Shaping a minibinder against amicyanin

The binder covers a patch of β-strands and adjoining loops on amicyanin from Leucobacter. This surface mixes valines, threonines and prolines with acidic and basic side chains, so it offers both nonpolar and charged partners.

Target sequence: MRCTSTERGGIVAQRVSRRRLLSGAAGVLGAGAAALLAGCAPAGKPDPVPSDDDVKAYATVTVVDNRFEPAEVEIAPQQAVRWVFVGPSEHDVVADDRSFVSELLVEGSYTHQFTEEGEYPYLCSIHPEMRGVVRVVSP

Starting binder, a helical design of 80 residues: QSEFERKLGTFGYILQYYQQEYGEGSEAYRRMRRIYDRIRQNGTFTEEDLETAKRYAVAPDMADFFTRFFRAYQAYRAAQ

Modelled complex:
Amino acid sequence: MRCTSTERGGIVAQRVSRRRLLSGAAGVLGAGAAALLAGCAPAGKPDPVPSDDDVKAYATVTVVDNRFEPAEVEIAPQQAVRWVFVGPSEHDVVADDRSFVSELLVEGSYTHQFTEEGEYPYLCSIHPEMRGVVRVVSP
Amino acid sequence: QSEFERKLGTFGYILQYYQQEYGEGSEAYRRMRRIYDRIRQNGTFTEEDLETAKRYAVAPDMADFFTRFFRAYQAYRAAQ
């Protein structure tokens, strides 16, 4: 039996100056549905933290299969990052320190405002090789 | 809110990415912005616009998003 679990907490149901030249075509995958009846919960994924939807993001990260672009972002305290999910696969952003945790998303966005200086590594919970970092440093 | 309207919102966030990474003066941003503005202002999204968006997409997944967006647009227009 496969154990799967999606937390119902609601979404409550987001300075590298180098330019990149990328183009191409890719396949697509559909969205999954949440299931509540499982024999066990997956270890390790924390409850989602609500998105800071009303905060203007200083930096934007595009979530694609299977990477964060850009993978490294530098911001100042009180600035926010927005992750934009373009699909077609499900992904999330899960901070190592659990200070930001999105729902699994196919398409959409998630925004987090950072108040403290520090280094905030994160990953996608279903693709642990997908990793990124937000560095919050005073100007 | 229709699928088309949701995807138009996502395109708005993609524009923010292009503005941040390439700047307002870049060809990539200007091309994407022009497409976005024509859709918003005129309801016009052509096959040429789709091919341009796909050319400037930074990943195959983003190019595929624009294909799905174009299909959502066609469905939206057919329902009007």

All structures and outcomes here are computed, with effects on binding inferred from models of the complex and never measured. Each step edits the binder and is compared with the reference, the best design so far. The first reference is the starting design, which has no reliably modelled position on the target.

The first step, Gln16Glu, is predicted to bind better. The complex now takes a defined arrangement in which Glu16, on the binder's first helix, forms a salt bridge with target Arg82. Glutamate is almost the same size as glutamine, so the added negative charge is the likely cause. This design becomes the reference.

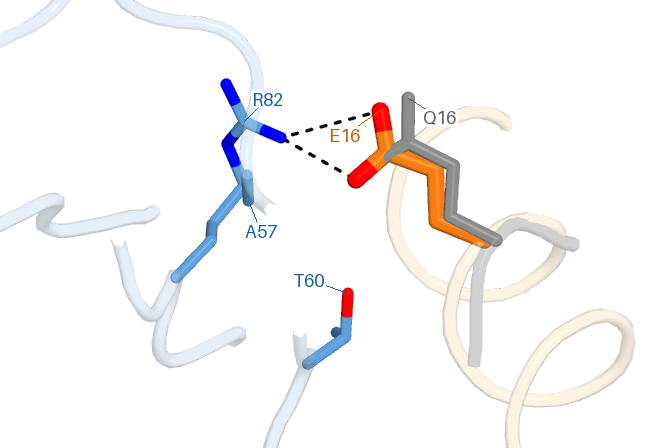
Gln16Glu near target Ala57, Thr60 and Arg82, with the old side chain gray, the new one orange and target residues blue. Each close-up shows one of several predicted models, with close polar atoms joined by dashes; the text goes by what most predictions agree on, which may be fewer bonds.

With Glu16Gln + Tyr17Asn + Gln20His, all on the first helix, the modelled interface deteriorates sharply, and the binder can no longer be placed reliably. In the reference, Tyr17 lies against target Thr60, Thr62 and Glu69, while Gln20 hydrogen-bonds to target Tyr58 and Thr60. Giving up the charge that pairs with target Arg82 may be explanation enough, though the other edits could contribute.

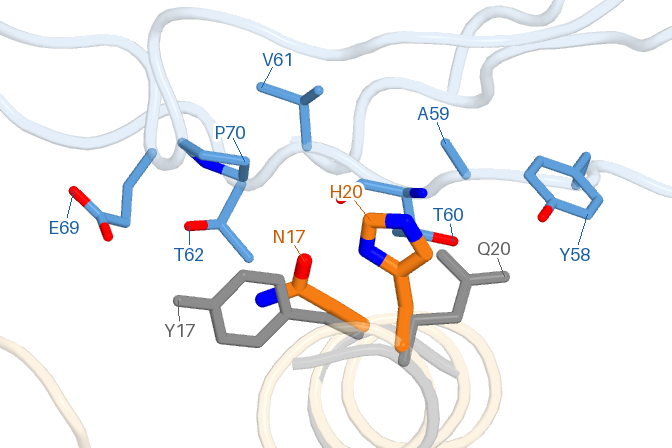
Gln20His and Tyr17Asn laid onto the earlier design's pose, near target Tyr58, Thr60, Thr62 and Glu69.

Thr10Ile + Tyr13Phe + Tyr17Ala gives a far better predicted binder. Thr10 only grazed the target, whereas Ile10 rests against target Glu107, whose side chain has a nonpolar stem. Phe13 keeps the tyrosine's contacts with target Arg82, Val84 and Ser109. Ala17 still touches target Thr60 but gives up Thr62 and Glu69.

Elsewhere, binder Arg6 gains a salt bridge to target Glu107 and binder Glu16 a hydrogen bond to target Thr60, although binder Gln20 loses some hydrogen bonding and binder Glu3 comes near the like-charged Glu107. A more nonpolar, less bulky helix face may seat better, but no single edit can take the credit. All three are carried forward in the new reference.

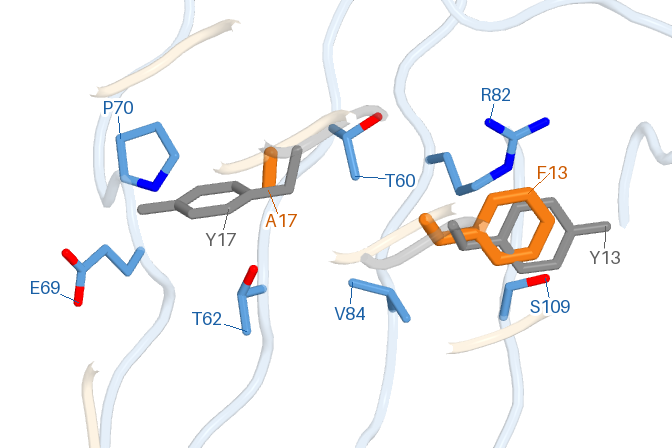
Tyr13Phe and Tyr17Ala beside target Thr60, Thr62, Glu69, Arg82, Val84 and Ser109.

Phe13Ile + Phe65Val is predicted to bind much worse. Ile13 still meets target Arg82 and Val84 but no longer reaches Ser109. On the fourth helix, Val65 keeps target Val86 and loses Glu107. Binder Glu16 also loses its hydrogen bond, and a new salt bridge from binder Asp61 to target Arg67 does not compensate. Smaller, branched side chains probably cover these strands less well than flat rings do.

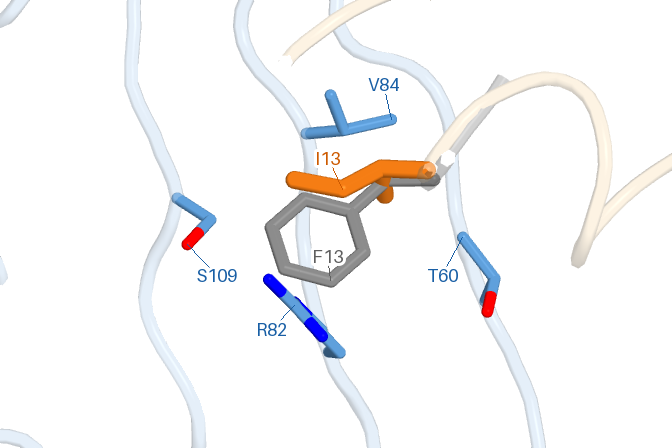
Phe13Ile beside target Thr60, Arg82, Val84 and Ser109.

Ile10Asn + Ala17Tyr makes a far poorer predicted binder, with no dependable placement. A polar amide replaces the hydrocarbon against target Glu107, and a large ring returns beside target Thr60. Tyr17 was compatible with a defined complex earlier, which casts some suspicion on Asn10, but the effects are not separated.

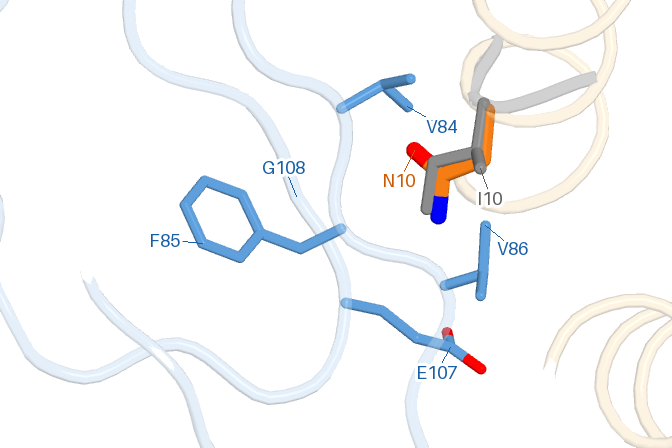
Ile10Asn laid onto the earlier design's pose, near target Val84, Val86 and Glu107.

After Ile10Thr + Phe13Tyr + Ala17Met, the modelled interface deteriorates greatly, and the binder's position again becomes uncertain. The edits restore hydroxyl groups where Ile10 met target Glu107 and Phe13 met target Val84, and put a long side chain by target Thr60. This fits a preference for nonpolar residues at 10 and 13 and a small one at 17, without showing which matters most.

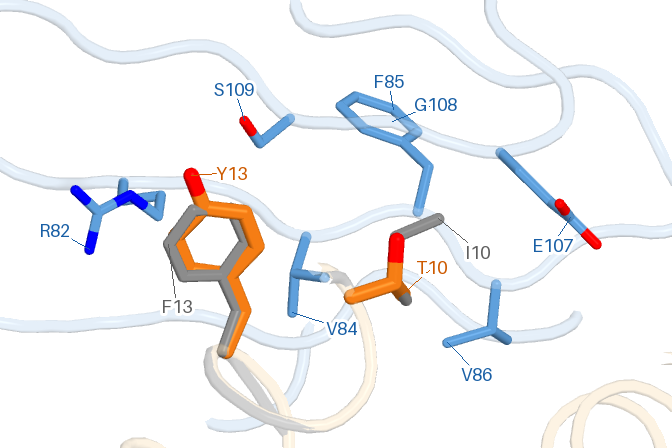
Phe13Tyr and Ile10Thr laid onto the earlier design's pose, near target Arg82, Val84, Glu107 and Ser109.

The next step, Ile10Gly + Asp61Glu + Arg68Tyr, is predicted to bind far worse and yields no trustworthy arrangement. In the reference, Asp61 on the fourth helix nestles against target Val64 and Asp65, hydrogen-bonding to the latter's backbone despite their like charges. Arg68 bonds to the backbone of target Val86, lies against Pro88 and pairs with Glu107. Glutamate lengthens the first of these side chains, tyrosine removes the second's charge, and glycine leaves nothing to pack at position 10. Any of these could be costly.

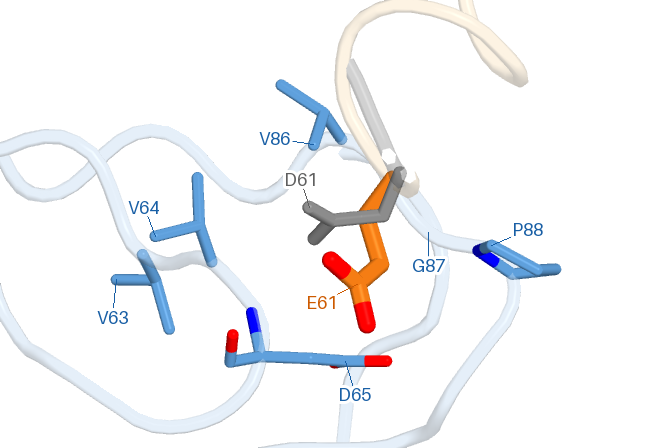
Asp61Glu laid onto the earlier design's pose, near target Val64, Asp65 and Pro88.

Lys7Met + Glu16Thr is also a much poorer predicted binder, and it fails to settle on the target. Both edits neutralize a salt bridge from the first helix: Lys7 paired with target Glu107, and Glu16 with target Arg82. These opposite charges plausibly help hold the helix in register.

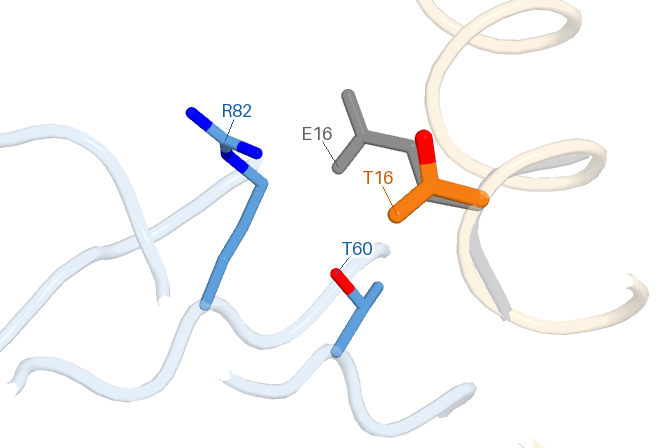
Glu16Thr laid onto the earlier design's pose, near target Thr60 and Arg82.

With Glu21Ser + Asp61Leu, the modelled interface deteriorates markedly. Glu21, on the first helix, leaned on target Pro70, which serine hardly reaches. Leu61 removes the like-charge pairing with target Asp65 and extends its contacts to Gly87 and Pro88, but it cannot make the aspartate's hydrogen bond to the backbone. Binder Gln20 and Met62 gain contacts too, so touching more of the target is not by itself an improvement.

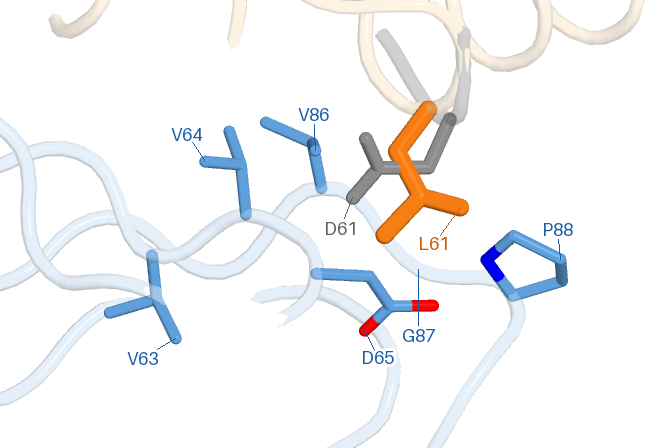
Asp61Leu among target Val64, Asp65, Gly87 and Pro88.

Glu21Leu + Phe65Val + Arg68Gln is predicted to bind much worse, leaving the binder's placement unresolved. The edits change the side chain on target Pro70, shrink the ring that lay on target Val86 and Glu107, and remove a positive partner for Glu107. Weakening the fourth helix's hold on that glutamate is one possible reason.

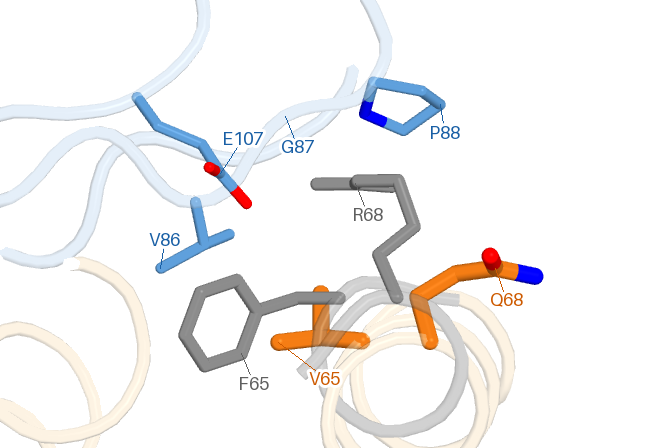
Phe65Val and Arg68Gln beside target Val86, Gly87, Pro88 and Glu107.

Phe13Arg alone gives a far poorer predicted binder. Arg13 still lies against target Arg82 and Val84, but it loses Ser109 and brings a positive charge close to Arg82. Repulsion and the loss of the flat ring probably both count, and a hydrogen bond gained by binder Gln20 does not offset them.

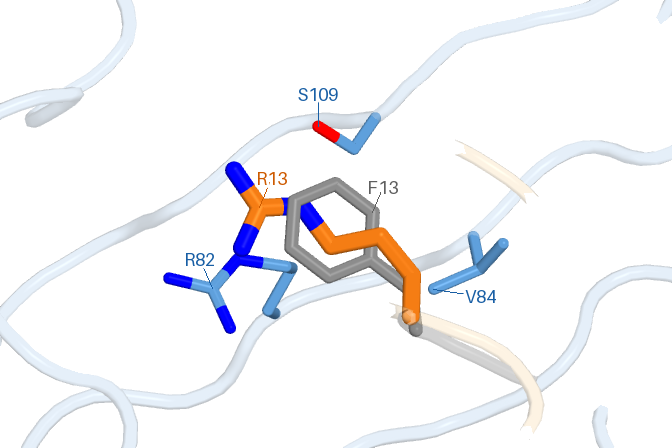
Phe13Arg beside target Arg82, Val84 and Ser109.

Asp61Pro is predicted to bind far worse, with no credible arrangement of the complex. Proline cannot reproduce the aspartate's hydrogen bond to the backbone of target Asp65, and it constrains the binder's own backbone. As with leucine, relieving the like-charge pairing brings no evident benefit.

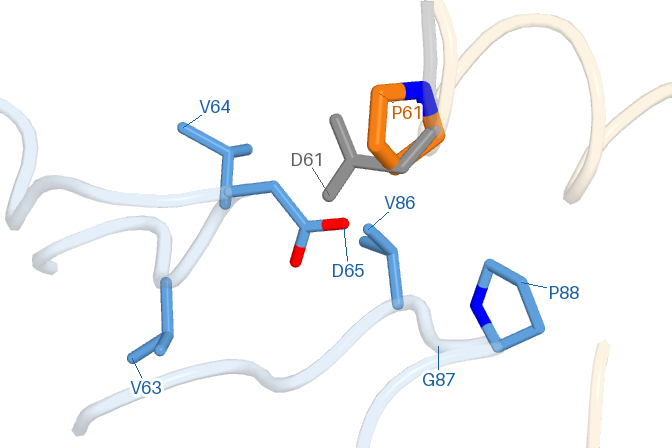
Asp61Pro laid onto the earlier design's pose, near target Val64, Asp65 and Pro88.

With Arg6Gln + Tyr22Ser, the modelled interface deteriorates. Arg6 formed a salt bridge with target Glu107, whereas Gln6 makes no lasting contact. Position 22 has no stable contact with the target as either residue. The lost bridge is the simplest explanation, although Ser22 could affect the binder's own fold.

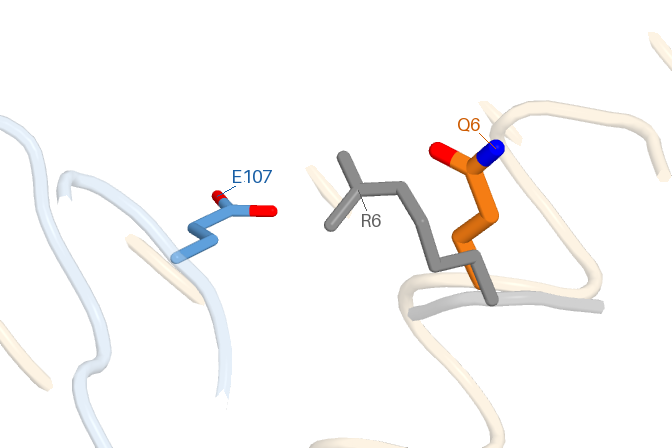
Arg6Gln beside target Glu107.

Ile10Gln makes a much poorer predicted binder, which can no longer be positioned with confidence. This single edit replaces the branched hydrocarbon against target Glu107 with a flexible, polar side chain. Together with the asparagine, threonine and glycine variants, it suggests that this position needs nonpolar bulk, even next to a charged residue.

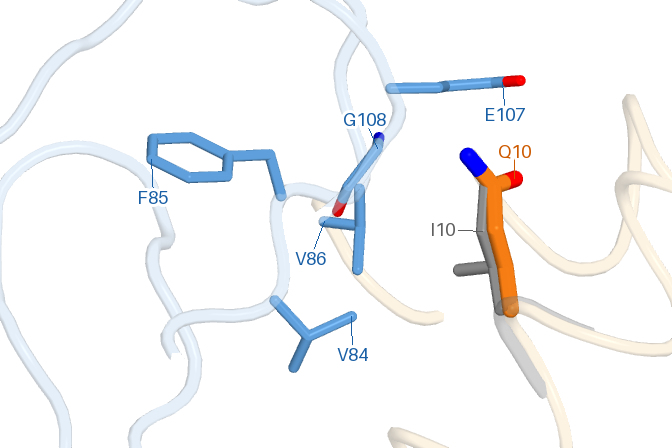
Ile10Gln laid onto the earlier design's pose, near target Val84, Val86 and Glu107.

Met62Ile + Asp64Ser, both on the fourth helix, is predicted to bind better. Met62 brushed target Thr62 and Val86, and Ile62 adds an equally light touch on target Val64. Binder position 64 only skims target Pro88, before and after. Meanwhile, binder Val58 loses a backbone hydrogen bond to target Arg67, and binder Phe65 loses its packing on target Val86. The contacts do not explain the gain. Both edits are kept, and this design becomes the reference.

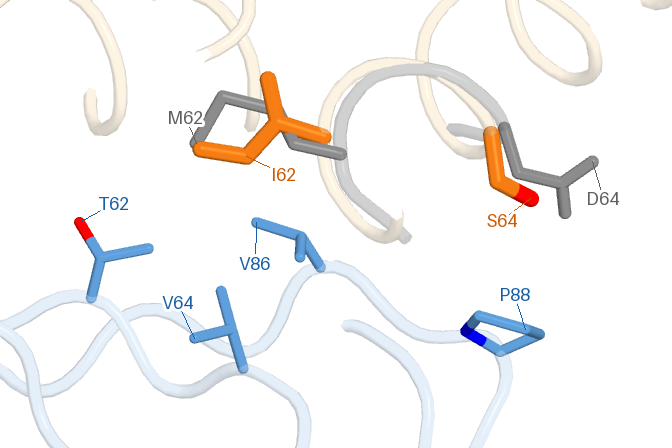
Met62Ile and Asp64Ser, with the old binder laid onto the new pose, near target Thr62, Val64, Val86 and Pro88.

After Asp61Leu + Arg68Asn, the modelled interface deteriorates severely. Leu61 stays against target Val64 and Asp65 but lacks the hydrogen bond. The short, neutral Asn68 keeps none of the arginine's contacts with target Val86, Pro88 and Glu107, and binder Glu16 loses its bond to target Thr60. Added packing by binder Gln20 and Ile62 apparently cannot replace these interactions.

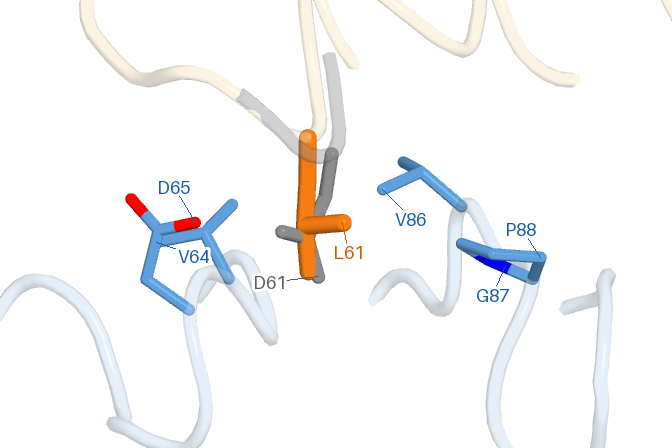
Asp61Leu among target Val64, Asp65, Val86, Gly87 and Pro88.

Thr44Glu leaves predicted binding about the same. The position lies in a binder loop, where neither residue has a lasting contact with the target, so the new charge has no evident partner. The reference stays as it is.

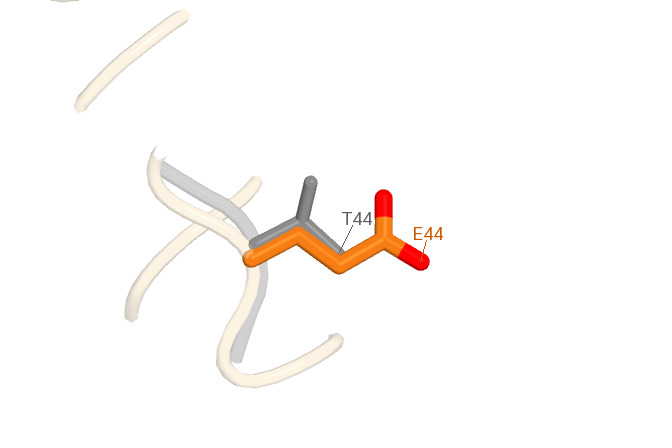
Thr44Glu, with no target residue close enough to be drawn.

Ala59Ser is predicted to bind worse. Binder Ala59, in the loop before the fourth helix, sits against target Val64, whereas serine only grazes Val64 and Arg67. Binder Ile62 packs more firmly on that valine without making up the difference. A plain methyl group seems to suit this nonpolar spot better than a hydroxyl does.

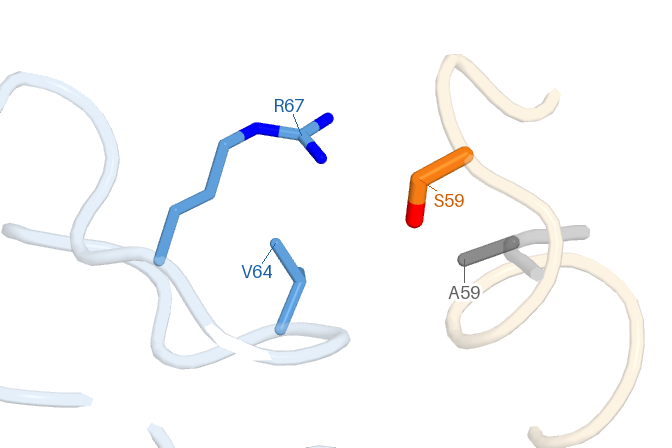
Ala59Ser beside target Val64 and Arg67.

The best design overall carries Thr10Ile + Tyr13Phe + Gln16Glu + Tyr17Ala + Met62Ile + Asp64Ser. It is predicted to bind far better than the starting design, and its interface is modelled with confidence.

Final sequence: QSEFERKLGIFGFILEAYQQEYGEGSEAYRRMRRIYDRIRQNGTFTEEDLETAKRYAVAPDIASFFTRFFRAYQAYRAAQ

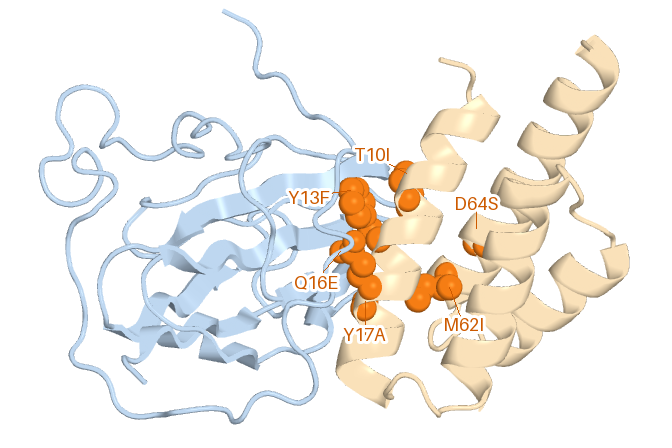
The whole final complex, with the target pale blue, the binder pale orange and side chains that differ from the start as orange spheres.

For this target, the predictions favor a nonpolar helix face flanked by complementary charges. On the first helix, that means isoleucine at 10 against target Glu107, phenylalanine at 13 over target Arg82, Val84 and Ser109, and glutamate at 16 to pair with Arg82. Alanine at 17 is favored too, though it is never tested alone. Binder Arg6, Lys7 and Arg68 supply positive charge around target Glu107, and every variant that removes one of them fares worse, always alongside other edits.

In and beside the fourth helix, the models favor alanine at 59 against target Val64, aspartate at 61 to bond with the backbone of target Asp65, and an aromatic ring at 65. Ile62 and Ser64 help as a pair, for reasons that remain unclear. The predictions argue against polar residues at 10 or 59, a positive charge at 13, a neutral residue at 16, and trading the hydrogen bond at 61 for nonpolar contact.